The starting design was a 91-residue minibinder that laid two helices against a bacterial DUF3568 family protein. All structures and effects described here came from computational prediction of the interface, and none was measured.

Target sequence: MKKLLSLMGAALIAAAFAQNYVDISIGGKFIMRLRAGYGNMSVEERARVIQERLNEHLGARLTAEQITLTEVRKDQQYEIYIRGRLLITVTPADAEAAKMSVKQLAEHWLKQLRQTLPELSARPPA

Starting binder sequence: HHHELEELEEILEELVEMYLIADAIDAATEEQIEEAVEEEAKAKKSNPEKAKEAAKKIKKLMKIASKLFELKQSLQSKAMEVLAEIMELQQ

In silico complex, binder last:
Amino acid sequence: MKKLLSLMGAALIAAAFAQNYVDISIGGKFIMRLRAGYGNMSVEERARVIQERLNEHLGARLTAEQITLTEVRKDQQYEIYIRGRLLITVTPADAEAAKMSVKQLAEHWLKQLRQTLPELSARPPA
Amino acid sequence: HHHELEELEEILEELVEMYLIADAIDAATEEQIEEAVEEEAKAKKSNPEKAKEAAKKIKKLMKIASKLFELKQSLQSKAMEVLAEIMELQQ
Repeated sequence: MKKLLSLMGAALIAAAFAQNYVDISIGGKFIMRLRAGYGNMSVEERARVIQERLNEHLGARLTAEQITLTEVRKDQQYEIYIRGRLLITVTPADAEAAKMSVKQLAEHWLKQLRQTLPELSARPPA
Repeated sequence: HHHELEELEEILEELVEMYLIADAIDAATEEQIEEAVEEEAKAKKSNPEKAKEAAKKIKKLMKIASKLFELKQSLQSKAMEVLAEIMELQQ
């Protein structure tokens, strides 16, 4: 523990909290675990983009039917949309990290989004 | 002063240990989610009742994952606060 008082000790403490994924959550509800980047984005940059997209949709009432899955390329690329706007592209890198097929992962994330986001969205008065 | 540092260091060690235990449970929970998702997919057409049981298991596991996310965040935040106090006493 005395090594934790030096600069090197502080670095070791920070390393204990390091992880190779970023969790997406809203209102204390876990949504998905991202273990891969996308294109030129690191997993951290990708997660920020996805979080921003999610936040944009929560200001108005959202239904499960407004969250959709599109097969772009069988077992290679799926896209999840909210109100016709892209949320996330699901790739083989994501699927390998999650030990699922790309289709299985995309369907799992779609189901979790549909079960979670509507109750967290704003409901304007009637 | 010297005793206060030792107490804070012990608290920090405990918080880090608790975080690492929570993280191990979180990893095991994620693995169980992955297994249940595969189980649901395999059973969907041939055994609808087994697929429903897998789906129910996934919902329970996702609630546990949410609690672990909150616990890990709380432990990390508290550990960083204690570390900051130790560093202030080292001035």

The binder's first helix ran from target Leu5 to the region around target Gln104, with Asp26 forming a salt bridge to target Arg33, Glu30 and Glu34 to Arg35, and Glu40 to Lys111. The second helix crossed the target's strands, where binder Met62, Ala65 and Ser66 met target Phe30. Both helices contributed to a cluster around target Phe17.

In the first design, threonine in place of binder Ser66 made no appreciable difference to predicted binding. Like serine, it rested against target Lys29 and hydrogen-bonded to the backbone of Phe30. New contacts appeared elsewhere, with target Ala16 and Ser6, but brought no clear benefit, so the starting design was kept.

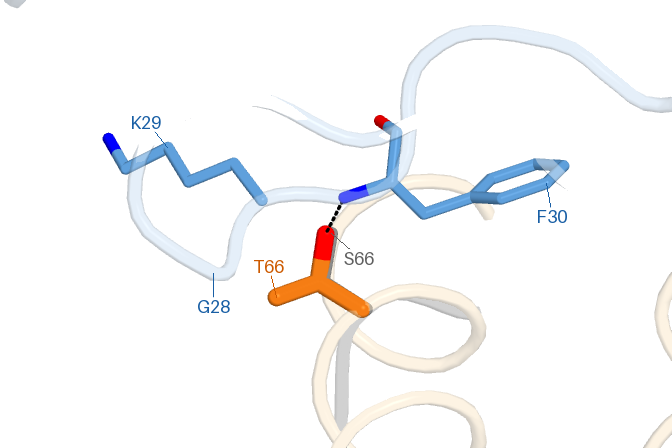
Threonine (orange) in place of binder Ser66 (gray), with target Gly28, Lys29 and Phe30 in blue. Each close-up shows one of several predicted models, with close polar atoms joined by dashes; the description keeps to bonds found in a majority of the models.

Leucine in place of Gln76, on the binder's second helix, was expected to weaken binding. Either side chain touched target Phe17, but with leucine present, binder Tyr19 and Ala79 lost contact with that ring. The branched side chain may have disturbed its neighbors' packing, and glutamine stayed.

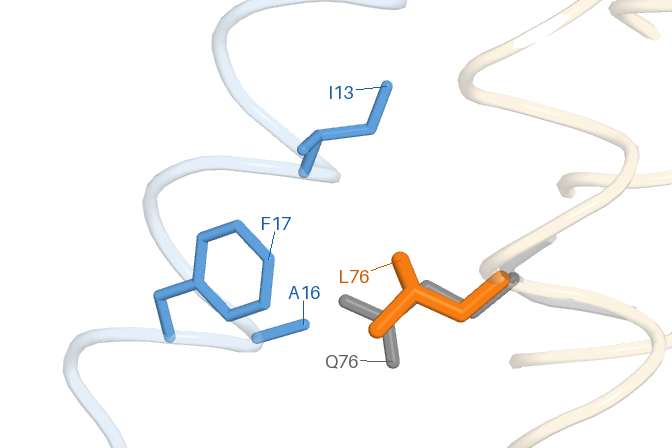
Leucine in place of Gln76, near target Ile13, Ala16 and Phe17.

Tryptophan in place of binder Met62, together with lysine in place of Glu70, hurt predicted binding. Tryptophan kept the contacts with target Phe30, Ile31 and Gln112 and added a hydrogen bond to Gln112, while position 70 still only grazed Gly28. Among other shifts, binder Glu34 lost its salt bridge to target Arg35, and Ser66 its bond to the target backbone. Those losses may have outweighed the gains, though neither change could be blamed alone. Both were dropped.

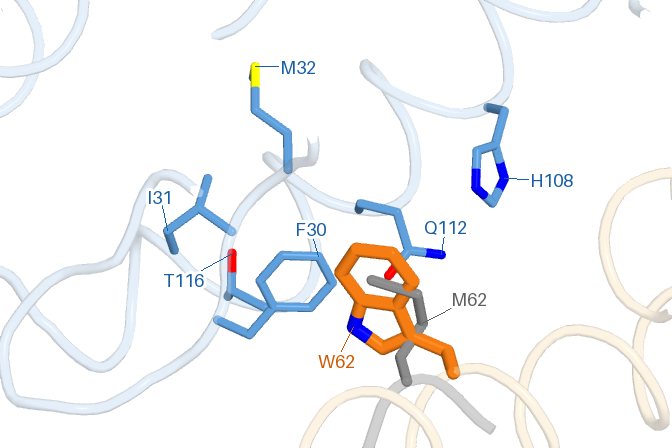
Tryptophan in place of Met62, with target residues including Phe30, Ile31 and Gln112.

The modelled affinity with glutamate in place of binder Gln90 exceeded that of the starting design. At the end of the second helix, glutamine had only brushed target Leu5. Glutamate settled against Lys3, Leu5 and Ser6, hydrogen-bonding to the backbone of the latter two and to the Ser6 side chain. A carboxylate suits the exposed amides at the start of a helix, which may explain the gain. Binder Leu12, Val16 and Leu20 also picked up contacts along that target helix, although Met80 left target Phe17. This became the best design so far.

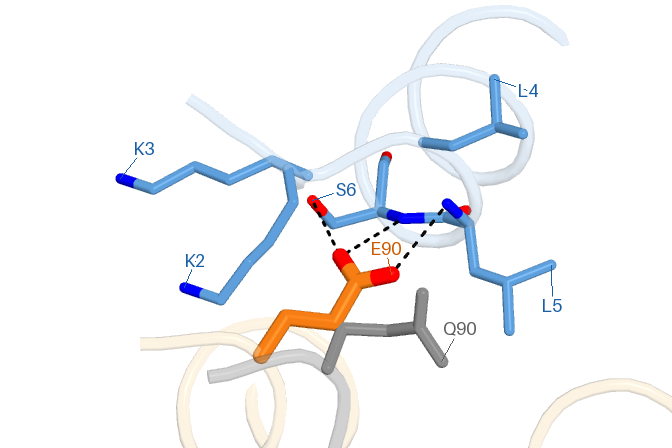
Glutamate in place of Gln90, beside target Lys2 through Ser6.

With glutamine in place of binder Glu9 and histidine in place of Lys59, binding was predicted to be comparable. Position 9 still lay against target Leu5, and position 59 remained at the fringe of target Gln115. Neither original charge had formed a salt bridge to the target, so perhaps little was at stake. The pair was not retained.

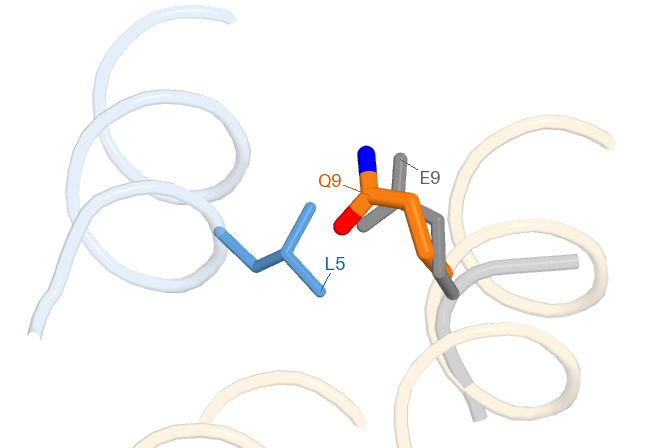
Glutamine in place of Glu9, next to target Leu5.

With phenylalanine introduced in place of binder Leu12, computed affinity fell. Leucine had fitted against target Gly9 and Ile13, whereas the ring met target Leu12 and Ile13, and binder Val16 and Leu83 lost contacts with the same helix. The larger side chain probably fitted this close helical packing less well, and leucine stayed.

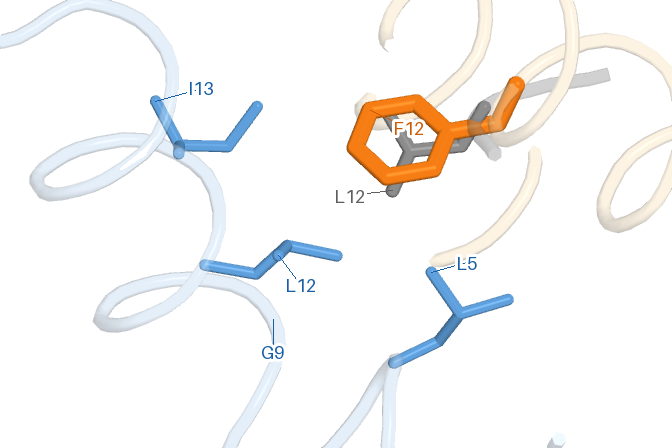
Phenylalanine in place of binder Leu12, facing target Leu5, Gly9, Leu12 and Ile13.

For threonine in place of binder Ser66 combined with glutamine in place of Glu70, the prediction was an increase in binding. Threonine preserved serine's contacts, while Gln70 hydrogen-bonded to the backbone of target Gly28, which glutamate had merely leaned on. An amide can donate a hydrogen bond where a carboxylate cannot. Since threonine alone had been neutral, glutamine was the likelier cause, although that earlier design lacked Glu90. Both changes were carried forward.

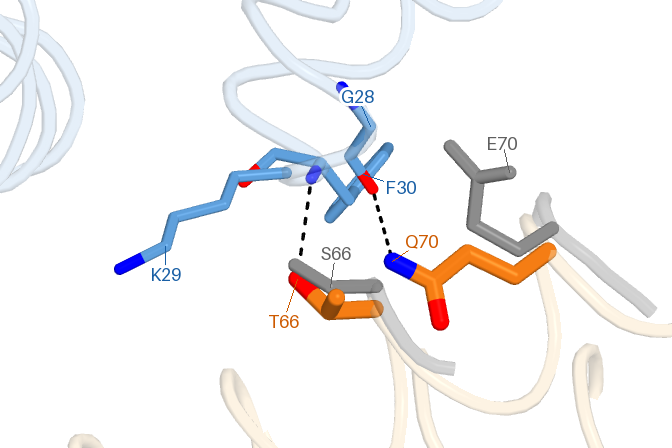
Threonine in place of Ser66 and glutamine in place of Glu70, along target Gly28, Lys29 and Phe30.

Tyrosine in place of Glu40, on the binder's first helix, was expected to weaken binding greatly. The salt bridge to target Lys111 became a hydrogen bond, and binder Tyr19 lost its hydrogen bond to target Gln19. A neutral hydroxyl was apparently a poor substitute for the negative charge, and the change was discarded.

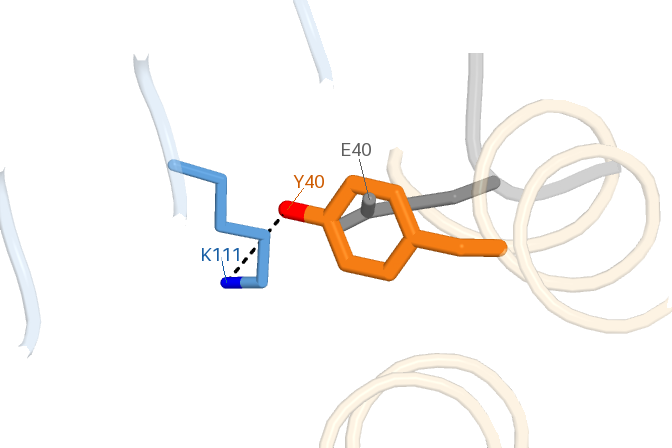
Tyrosine in place of Glu40, opposite target Lys111.

Glutamine in place of binder Glu30 helped predicted binding. This first-helix position gave up its salt bridge to target Arg35 and lay against target Phe30 and Arg33 instead. Binder Glu34 still paired with Arg35, so a second acid may have been worth less than the new packing. This became the best design so far.

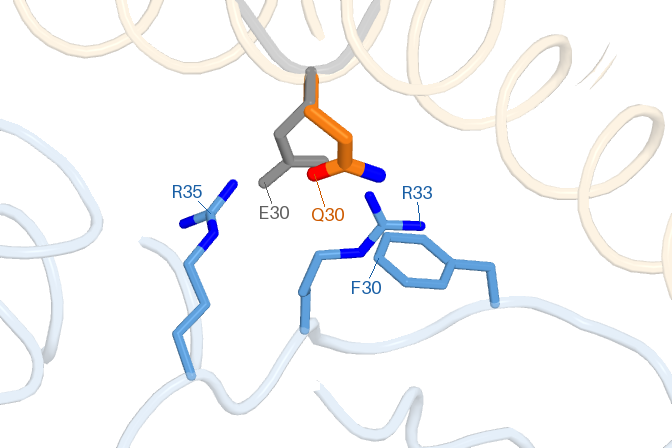
Glutamine in place of binder Glu30, near target Phe30, Arg33 and Arg35.

The modelled affinity with tyrosine in place of binder Asp26 trailed far behind that of the best design so far. Aspartate had formed a salt bridge with target Arg33, despite lying near the like charge of target Asp23. The tyrosine design could not be placed reliably on the target, so lost charge pairing and added bulk remained only possible explanations. Aspartate was kept.

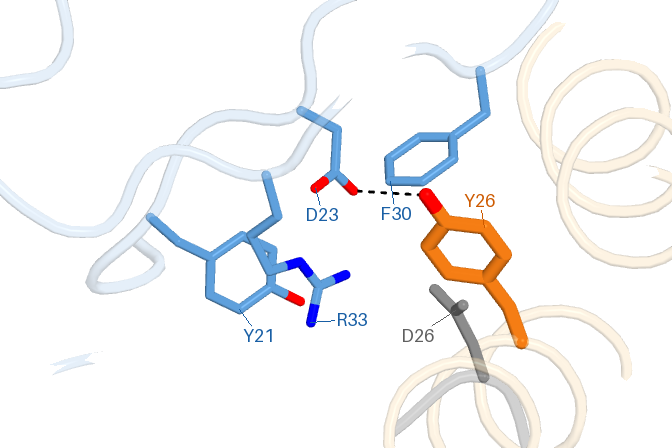
Tyrosine in place of Asp26, with target Tyr21, Asp23, Phe30 and Arg33.

With threonine in place of binder Ala41 and arginine in place of Phe69, binding was predicted to be poorer. Each kept its old neighbors and added a hydrogen bond, threonine to target Gln104 and arginine to target Ser25. The contacts did not explain the decline or show which change caused it, and neither was adopted.

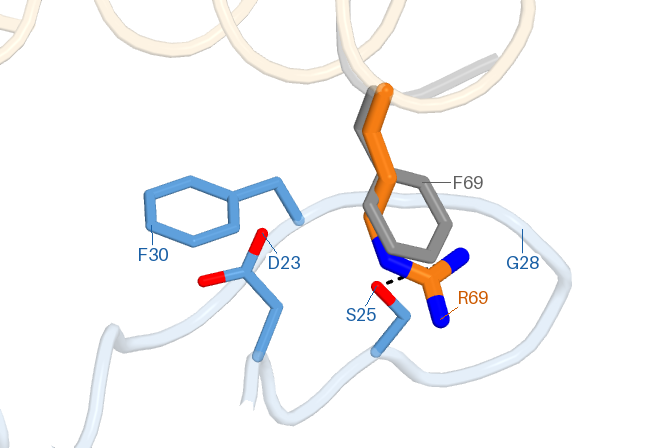
Arginine in place of Phe69, near target Asp23, Ser25, Gly28 and Phe30.

With arginine introduced in place of binder Ile58 and valine in place of Thr66, computed affinity fell sharply. Isoleucine had only skimmed target His108 and Gln112, while threonine had bonded to the Phe30 backbone through a hydroxyl that valine lacks. No dependable arrangement of the complex emerged, so the damage could not be traced to particular contacts. The pair was dropped.

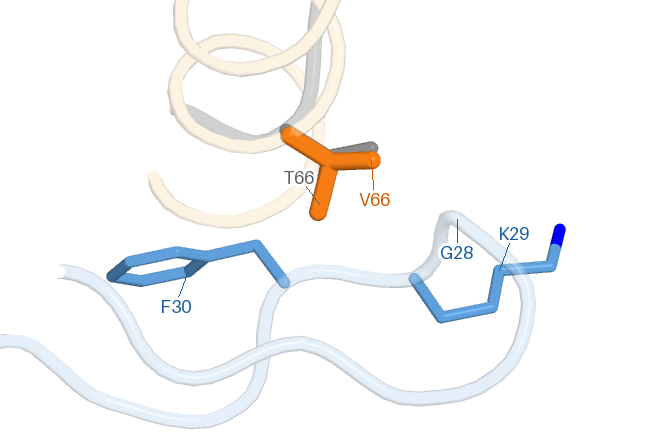
Valine in place of Thr66, beside target Gly28, Lys29 and Phe30.

For glutamine in place of binder Lys59, the predicted change in binding was negligible. Both side chains made only glancing contact with target Gln115, consistent with a position at the edge of the interface. Lysine stayed.

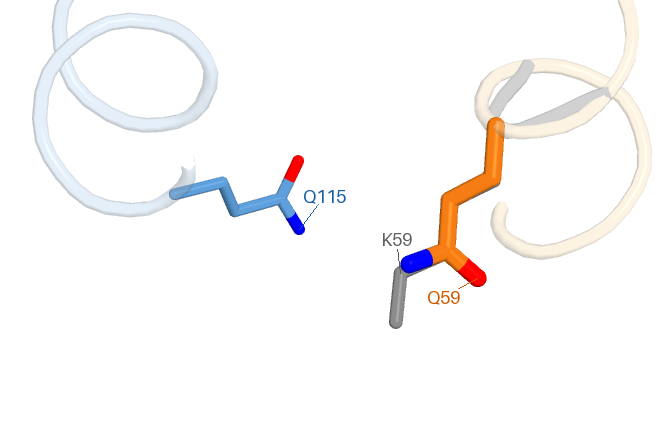
Glutamine in place of Lys59, near target Gln115.

Phenylalanine in place of Ala65, on the binder's second helix, was expected to weaken binding severely. Alanine had sat against target Phe30. The ring reached both Phe30 and Arg33, while binder Gln30 lost its contacts with exactly those residues. The two side chains apparently competed for the same space, and alanine was retained.

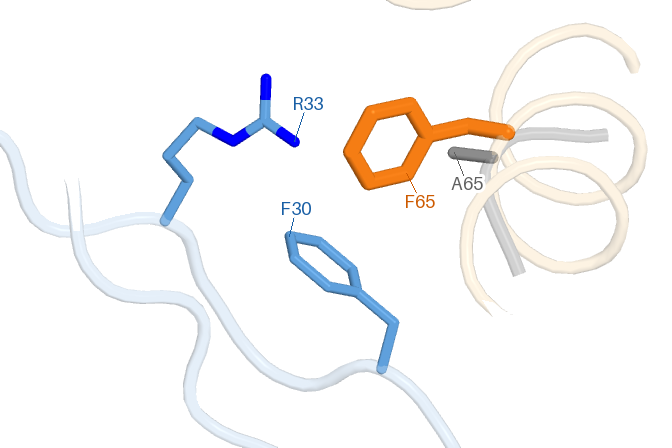
Phenylalanine in place of Ala65, with target Phe30 and Arg33.

Valine in place of binder Thr66, this time alone, hurt predicted binding. Valine touched target Lys29 and Phe30, and binder Phe69 gained contacts, but the hydrogen bond to the Phe30 backbone vanished. Because valine resembles threonine in shape, and serine had served about as well as threonine, the hydroxyl seemed to be what mattered. The steeper fall in the earlier pair suggested that Arg58 had done additional harm. Threonine stayed.

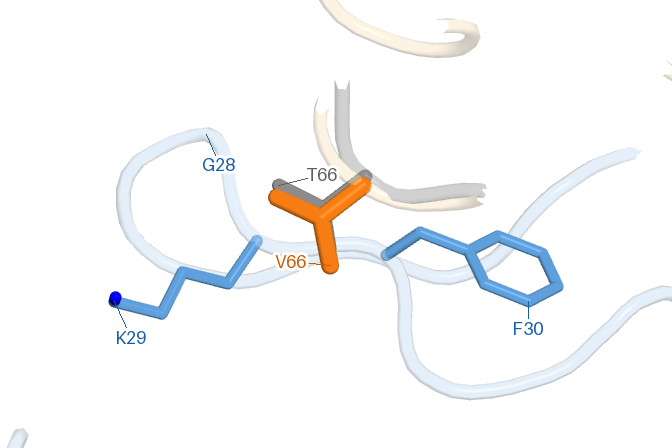
Valine in place of Thr66, with target Gly28, Lys29 and Phe30.

The modelled affinity with tryptophan in place of binder Val16 trailed that of the best design so far. Valine had rested on target Leu12, whereas tryptophan reached Ala16 and Phe17. Binder Leu12, Leu20 and Met80 lost their respective contacts with target Gly9, Ala16 and Ile13, again suggesting that bulk disrupted packing along this helix. The change was set aside.

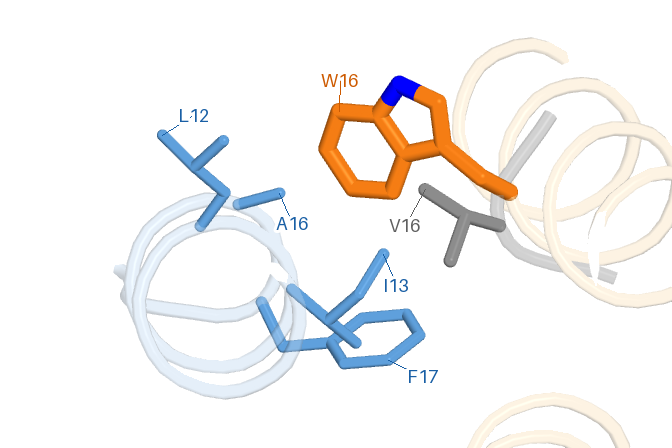
Tryptophan in place of Val16, facing target Leu12, Ile13, Ala16 and Phe17.

With alanine in place of binder Lys59, binding was predicted to be about the same. The faint contact with target Gln115 disappeared without evident cost, in keeping with the tolerance of histidine and glutamine here. The change was not carried forward.

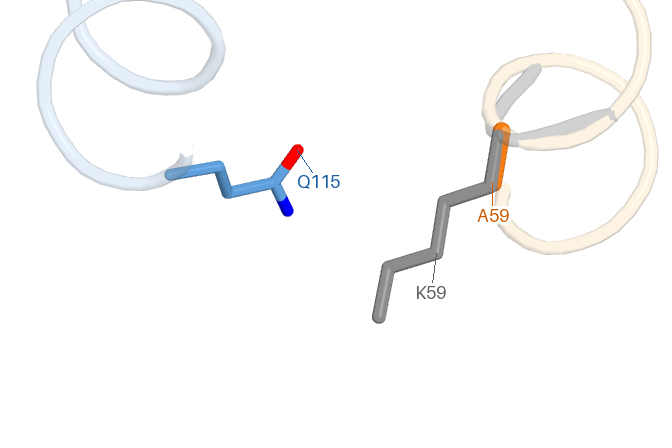
Alanine in place of Lys59, with target Gln115.

The best design overall carried glutamine in place of Glu30, threonine in place of Ser66, glutamine in place of Glu70 and glutamate in place of Gln90. It was predicted to bind far better than the starting design, with a confidently modelled interface.

Final binder sequence: HHHELEELEEILEELVEMYLIADAIDAATQEQIEEAVEEEAKAKKSNPEKAKEAAKKIKKLMKIATKLFQLKQSLQSKAMEVLAEIMELEQ

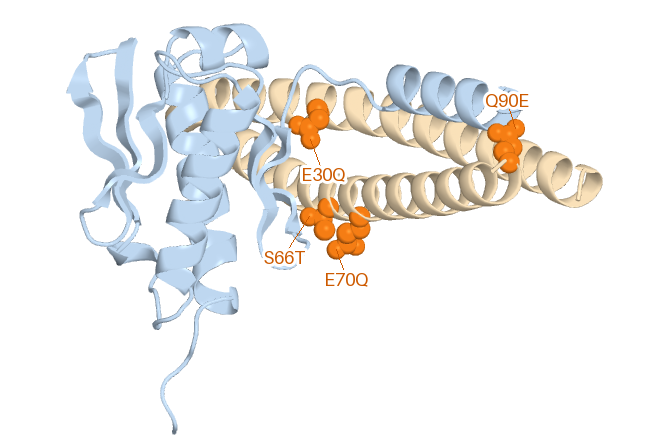
The final complex, with the target pale blue, the binder pale orange and the changed side chains as orange spheres.

Taken together, the predictions favored acidic binder residues at position 26 facing target Arg33, at 40 facing Lys111, and at 90 against the helix start at Leu5 and Ser6. Along the target's strands, they favored glutamine at binder position 30, a small side chain at 65, a hydroxyl at 66 for the Phe30 backbone and probably an amide at 70 for the Gly28 backbone. Against the target's first helix, they preferred moderate aliphatic side chains at binder positions 12 and 16, and glutamine over leucine at 76, while position 59 tolerated every replacement tried. They argued against aromatic bulk at binder positions 12, 16 and 65, trading the acids at 26 and 40 for tyrosine, and giving up the hydrogen bond at 66 for extra packing.